# Designing a nanobody against the RimO TRAM domain

The target is the TRAM domain of RimO, the ribosomal protein uS12 methylthiotransferase of Mesorhizobium japonicum.

Target sequence: AKKVGKRLPVLIDEAHGTSAKGRTKYDAPEIDGSVHIQSRRPMRAGDIVTVKIERADAYDLYGSAV

Starting nanobody: EVQLQESGGGLVQAGGSLRLSCAASGSLSNVDYFGWYRQAPGKQREVVAVIYDNGNTMYVDSVKGRFTISRDNAKNTVYLQMNSLKPEDTAVYYCNVEYDVDTDEDEWGKGTLVTVSS

Predicted structure:
């Protein structure tokens, strides 16, 4: 299914300033691509944040923390 | 419209266990995932655990190995088994459901209070 426009829970793998990268874990880890997240709020590895997906490429999703 | 009712909270000693239930009523279609959330006093509500429509689960690291989310589709009920509870798990716990539809609906139940004494 098309994921642009959806809000997905994302487990944060790493966070640097206003940027973070995580996974949804809907499928096995080697199948799911990365989710790239922008937020002005602090994000930390190991947390789950809800992300509104704004863009996708062949492998990855991009969005903002909501 | 879907209504969610959480239950199972209470006062428990550190190291103890509780099982929370979330009964869903109303029309459930195109459910993407259920989530358990919690809000401690003075903090923002945070996601604790997620169960997807395919049965896969996801947990914040702070509860991995201690909490288990599960679902009984016949009863439209989602559970959170909480073991090895710590005082920092003290919070009001809520469940929520996300549909694979474009909606602004953001309804929460009253939640169920979990207090873990040291």
């Amino acid at each position: 299914a098309k994921k642009v426009g959806k809000r997905l829970p994302v487990l944060i793998d790493e966070a640097h300033g206003t940027s973070a990268k995580g996974r949804t874990k809907y499928d096995a880890p080697e199948i799911d691509g990365s989710v790239h997240i922008q937020s002005r709020r602090p994000m930390r590895a190991g947390d789950i944040v809800t992300v509104k997906i704004e863009r996708a490429d062949a492998y990855d999703l991009y969005g903002s923390a909501v | 419209e879907v209504q969610l009712q959480e239950s199972g909270g209470g006062l428990v000693q550190a190291g103890g266990s509780l099982r929370l239930s979330c009964a869903a009523s109303g029309s459930l279609s195109n459910v993407d995932y259920f989530g358990w959330y919690r809000q401690a006093p003075g903090k923002q509500r945070e996601v604790v655990a997620v169960i997807y429509d395919n049965g896969n689960t996801m947990y914040v690291d702070s509860v991995k190995g201690r909490f288990t989310i599960s679902r009984d589709n016949a009863k439209n009920t989602v559970y959170l088994q909480m073991n090895s509870l710590k005082p920092e798990d003290t919070a009001v716990y809520y469940c929520n459901v996300e549909y694979d539809v474009d909606t602004d609906e953001d309804e929460w139940g009253k939640g169920t209070l979990v207090t873990v004494s040291s």

The site spans target strand residues K6 to L11, R23, G46 to I48 and T50, and target loop residues T24 to A28 and R41. Numbering runs sequentially along each chain, without an antibody scheme, and residues belong to the binder unless marked as the target's. All structures and binding outcomes here are computed estimates, and none has been measured.

## CDR2 and its neighbours

Y52 rests against target P9, K25 and Y26, while D53 has no lasting contact. What do Y52I and D53G do together?

Result: The design is predicted to bind far more weakly, with no reliable placement on the target. Branched isoleucine may be a poor substitute for a flat ring here.

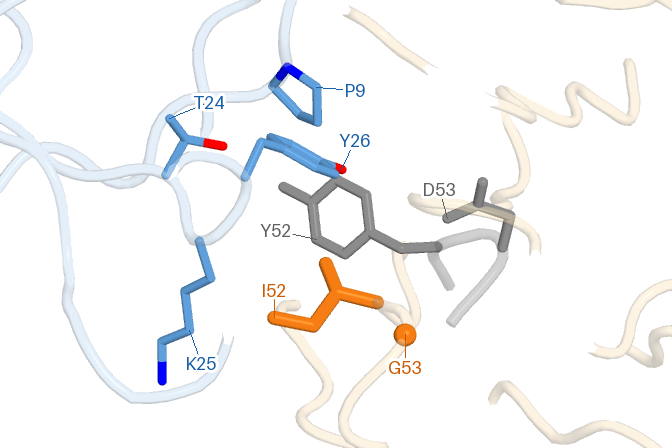
Y52I and D53G near target P9, K25 and Y26, with old side chains gray, new ones orange and target residues blue. Dashes in these pictures mark polar contacts in a single prediction; only those that persist from model to model count as bonds in the text.

N54 hydrogen-bonds to the backbone of target Y26. How does N54R fare alongside D53E?

Result: A large loss of affinity is expected, and the binding geometry is uncertain. Arginine may be too long to replace asparagine's short-range bond.

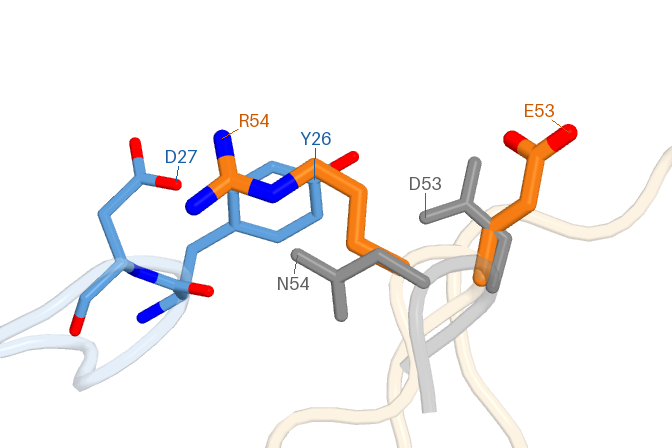
N54R and D53E, overlaid on the earlier pose, near target Y26 and D27.

N56 grazes target K25, Y26 and D27, and E105 in CDR3 has no regular partner. What follows from N56S with E105Y?

Result: The pair is expected to reduce affinity. No dependable complex emerges, and such light original contacts do not explain the loss.

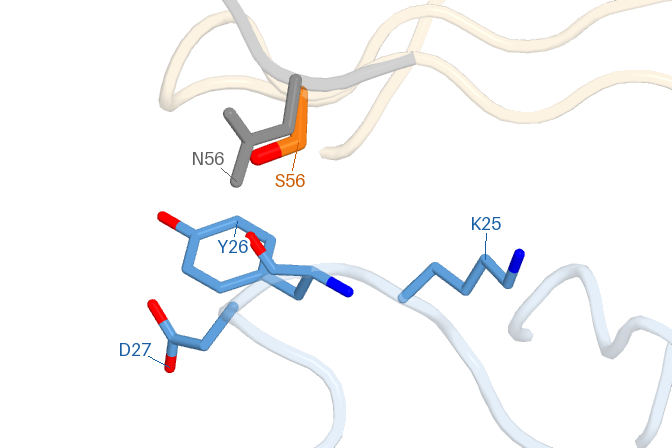
N56S, overlaid on the earlier pose, near target K25, Y26 and D27.

What if that same lightly touching asparagine takes a charge, N56D, together with D53F?

Result: Predicted binding is much weaker, with no settled orientation. Aspartate might repel target D27, or phenylalanine might disturb the binder's loop.

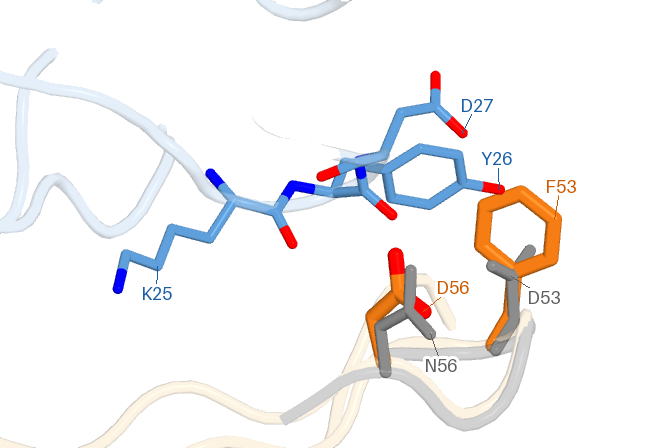
N56D and D53F, overlaid on the earlier pose, near target K25, Y26 and D27.

Y33 in CDR1 hydrogen-bonds to the backbone of target R7 and leans on target P9, while Y59 skims target L11 and I48. How do Y33S and Y59F compare?

Result: They are expected to reduce affinity sharply, leaving the complex unresolved. Serine probably cannot cover the proline as a ring does, though Y59F may contribute.

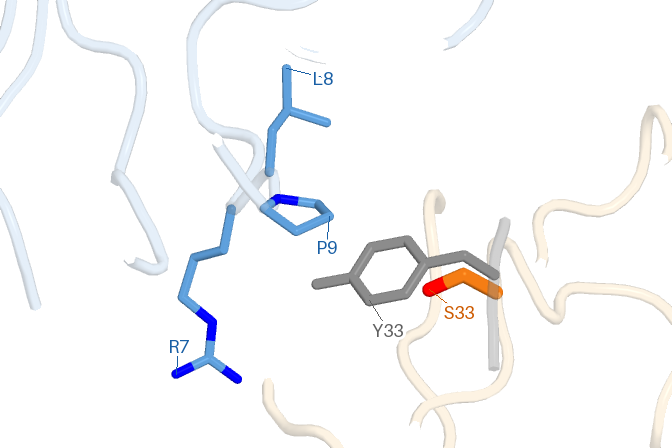
Y33S, overlaid on the earlier pose, near target R7, L8 and P9.

V50 also sits against target P9. What happens when V50F joins Y59L at the edge of the interface?

Result: This design is predicted to bind much more weakly and cannot be placed with confidence. Phenylalanine may crowd a space that fits valine.

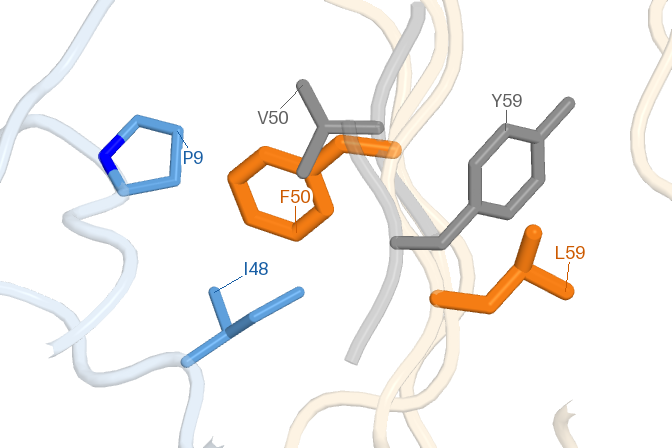
V50F and Y59L near target P9 and I48.

D32 has no stable contact in the starting design. What does D32V do with V50M, another substitution beside target P9?

Result: Expected affinity falls steeply, and the new contacts are uncertain. Methionine may be too large despite its flexibility, or CDR1 may need its aspartate.

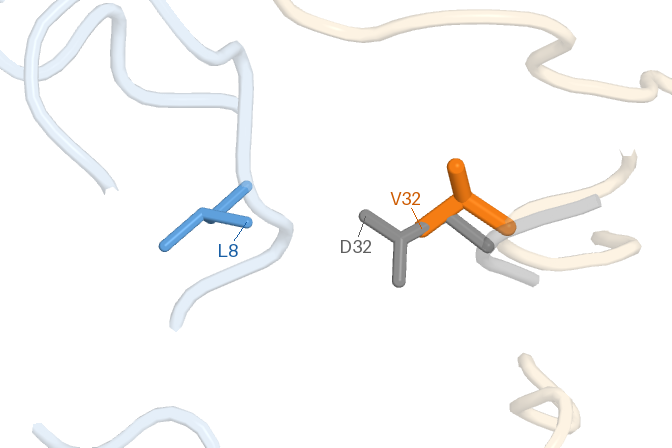
D32V, overlaid on the earlier pose, near target L8.

M58 reaches across target P9, V10, L11, K25 and I48. How does M58I fare with V50Y?

Result: Far weaker binding is predicted, without a trustworthy arrangement. Isoleucine lacks methionine's reach over this largely nonpolar patch, and tyrosine may overfill position 50.

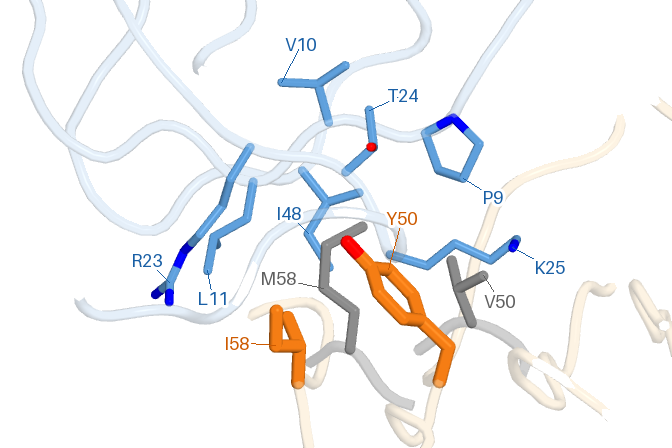
M58I and V50Y near target P9, V10, L11, K25 and I48.

Y33 and N54 bond to the target backbone at R7 and Y26, respectively. What comes of Y33L with N54W?

Result: The substitutions are expected to reduce affinity greatly, and no clear binding mode appears. Leucine's side chain cannot hydrogen-bond, and tryptophan may not fit asparagine's place.

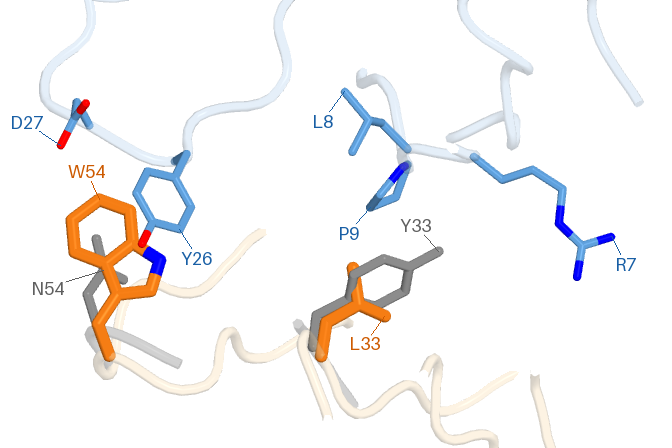
N54W and Y33L, overlaid on the earlier pose, near target R7, P9 and Y26.

Y52 and M58 both contact target P9 and K25. What is the effect of Y52K and M58Q?

Result: The nanobody is predicted to bind far more weakly, its position in doubt. Polar side chains probably suit the proline poorly, and lysine may repel target K25.

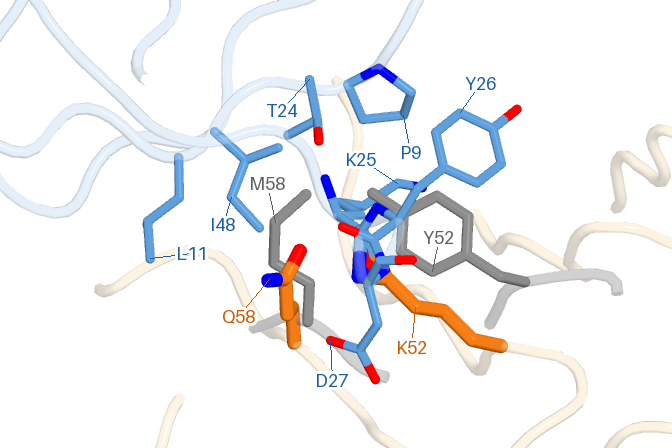
M58Q and Y52K near target P9, L11, K25, Y26 and I48.

What about N54Q, at the bond to target Y26, with M58H on the nonpolar patch?

Result: Weaker binding is predicted, in a different pose. Q54 lies against target Y26 and hydrogen-bonds to target D27, while H58 keeps only target L11 and I48. Lost packing may outweigh the new bond. The starting nanobody remains the best design so far.

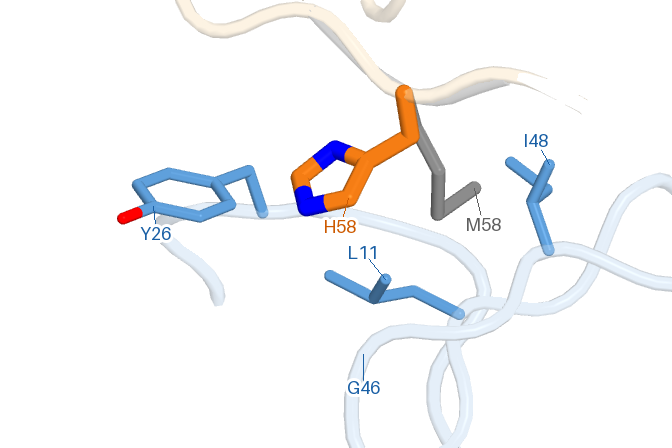
M58H near target L11 and I48, with the old binder overlaid on the new pose.

Returning to the tyrosine against target P9, K25 and Y26, how does Y52F fare with D53G?

Result: The pair is expected to enhance affinity, and this becomes the best design so far. F52 keeps the same partners, and G53 has no lasting contact. The earlier Y52I design also carries D53G, so the predictions clearly prefer phenylalanine to isoleucine. The gain over the start could reflect either hydroxyl removal or glycine's backbone freedom.

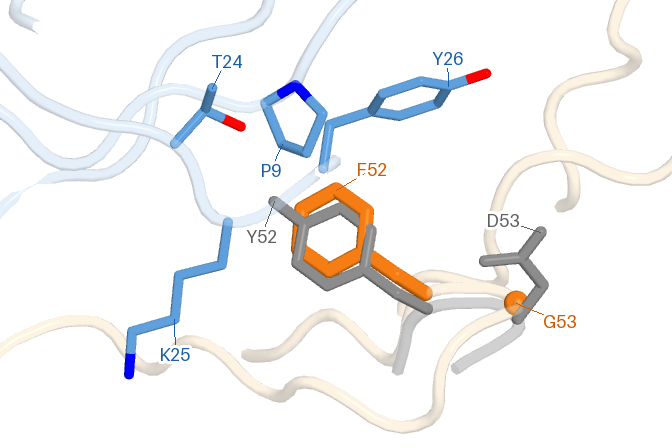
Y52F and D53G near target P9, K25 and Y26.

## CDR1, CDR3 and the edge of CDR2

With F52 and G53 carried forward, E98 contacts target R7, and F34 has no steady partner. What do F34T and E98Q change?

Result: Predicted affinity stays about the same, and neither is kept. Neither new residue holds a contact. D32 and D100 lose salt bridges to target K6, and Y33 loses its bond to target R7. V101 may compensate by packing against both target residues and forming a backbone bond with the arginine.

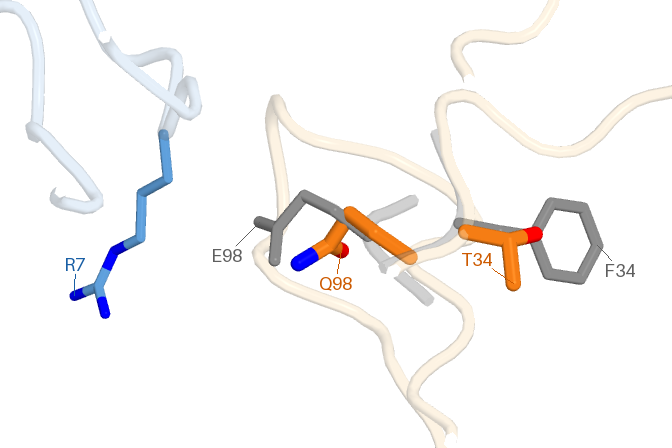
E98Q and F34T with target R7.

In the best design so far, D32 forms a salt bridge with target K6 and both hydrogen-bonds to and rests against target Y26. T57 makes a backbone hydrogen bond with target K25. How do D32I and T57L fare?

Result: Much weaker binding is predicted, with no convincing pose. Isoleucine cannot make aspartate's polar contacts, a plausible cause, though T57L may share responsibility.

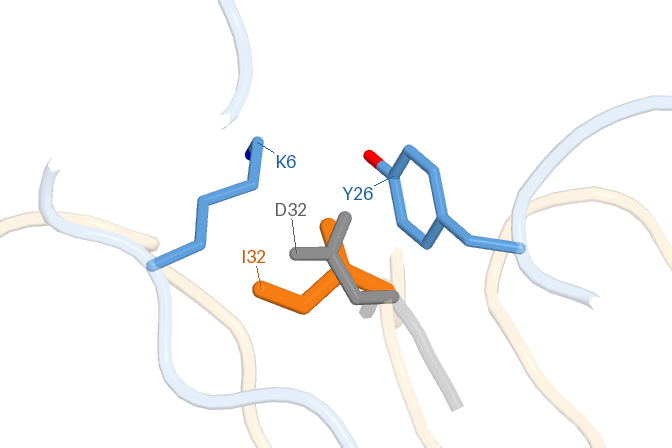
D32I, overlaid on the earlier pose, near target K6 and Y26.

N56 now touches target K25 and bonds to the backbone of target K25 and D27, while D104 brushes target R7. What follows from N56L and D104I?

Result: Expected affinity is essentially unchanged, so both are set aside. L56 packs against target K25 and P29, I104 still brushes target R7, and N54 gains a bond to the backbone of target K25. These gains may offset the lost bonds.

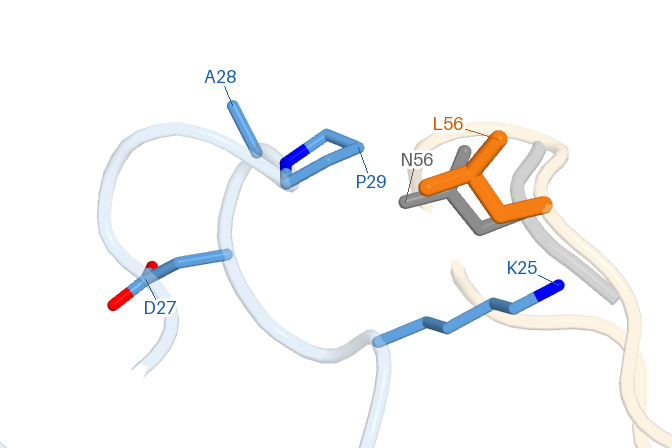
N56L near target K25, D27 and P29.

D32 engages target K6 and Y26, whereas T103 has no consistent contact. What do D32A and T103D do?

Result: They are expected to reduce affinity markedly. A32 only just reaches target Y26, and D103 finds no partner. Losing the position 32 carboxylate is the likelier cause, though it is not isolated.

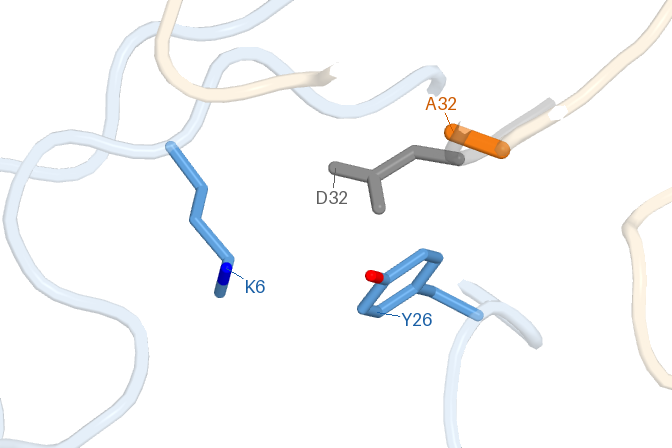
D32A near target K6 and Y26.

Y33 meets target R7 and P9, and D100 forms a salt bridge with target K6. How does Y33W fare with D100L?

Result: The design is predicted to bind more tightly and becomes the best design so far. W33 keeps the bond to the backbone of target R7 and covers target L8 as well as P9. L100 scarcely meets target K6 and Y26, and target K25 loses N56's packing and T57's bond. The broader ring may outweigh these losses, but the two substitutions cannot be separated.

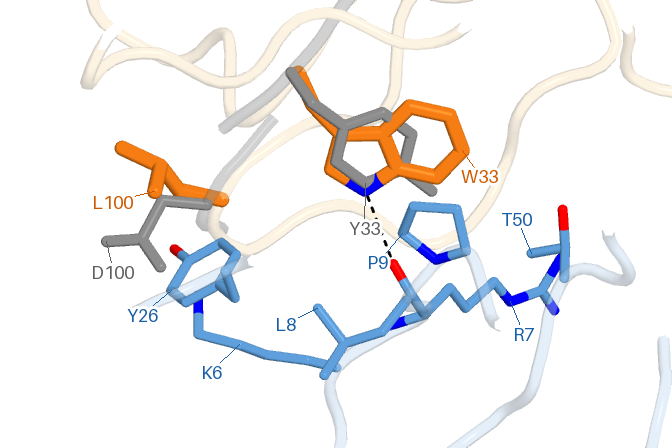
Y33W and D100L near target K6, R7, L8, P9 and Y26.

With W33 and L100 retained, D32 still engages target K6 and Y26, and T57 grazes target K25. What happens with D32E and T57N?

Result: Binding is predicted to weaken, and neither is kept. E32 preserves aspartate's interactions, N57 makes a backbone bond with target K25, N56 packs there again, and W33 reaches target T50, while E98 leaves target R7. These contacts do not readily explain the decline.

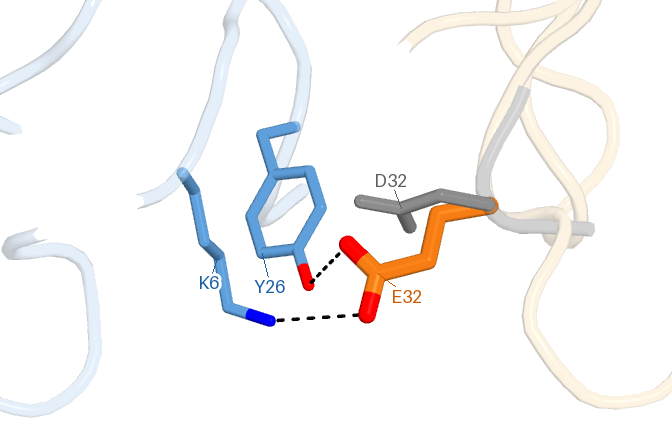
D32E near target K6 and Y26.

## The whole interface

The best design overall carries Y33W, Y52F, D53G and D100L, and is predicted to bind far more tightly than the start.

Final sequence: EVQLQESGGGLVQAGGSLRLSCAASGSLSNVDWFGWYRQAPGKQREVVAVIFGNGNTMYVDSVKGRFTISRDNAKNTVYLQMNSLKPEDTAVYYCNVEYLVDTDEDEWGKGTLVTVSS

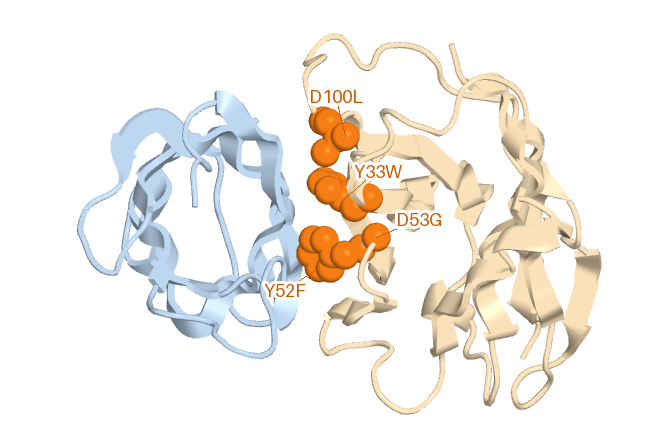
The final complex, with the target pale blue, the binder pale orange and side chains that differ from the start as orange spheres.

The predictions favor a nonpolar cluster around target P9: tryptophan at 33, compact valine at 50, phenylalanine at 52 with glycine beside it, and flexible methionine at 58. Around it they favor aspartate at 32, facing target K6 and Y26, and asparagine at 54, bonding to the target backbone. Framework residues V47, V60 and D61, never varied here, cover target G46 to I48.

The salt bridge from position 100 appears dispensable, and position 56 can accept leucine. Because every design pairs substitutions, advice on single positions is an inference, but the predictions disfavor extra bulk at 50 or 54, losing the ring at 33 or 52, replacing D32 or M58, and placing an acid at 56 beside target D27.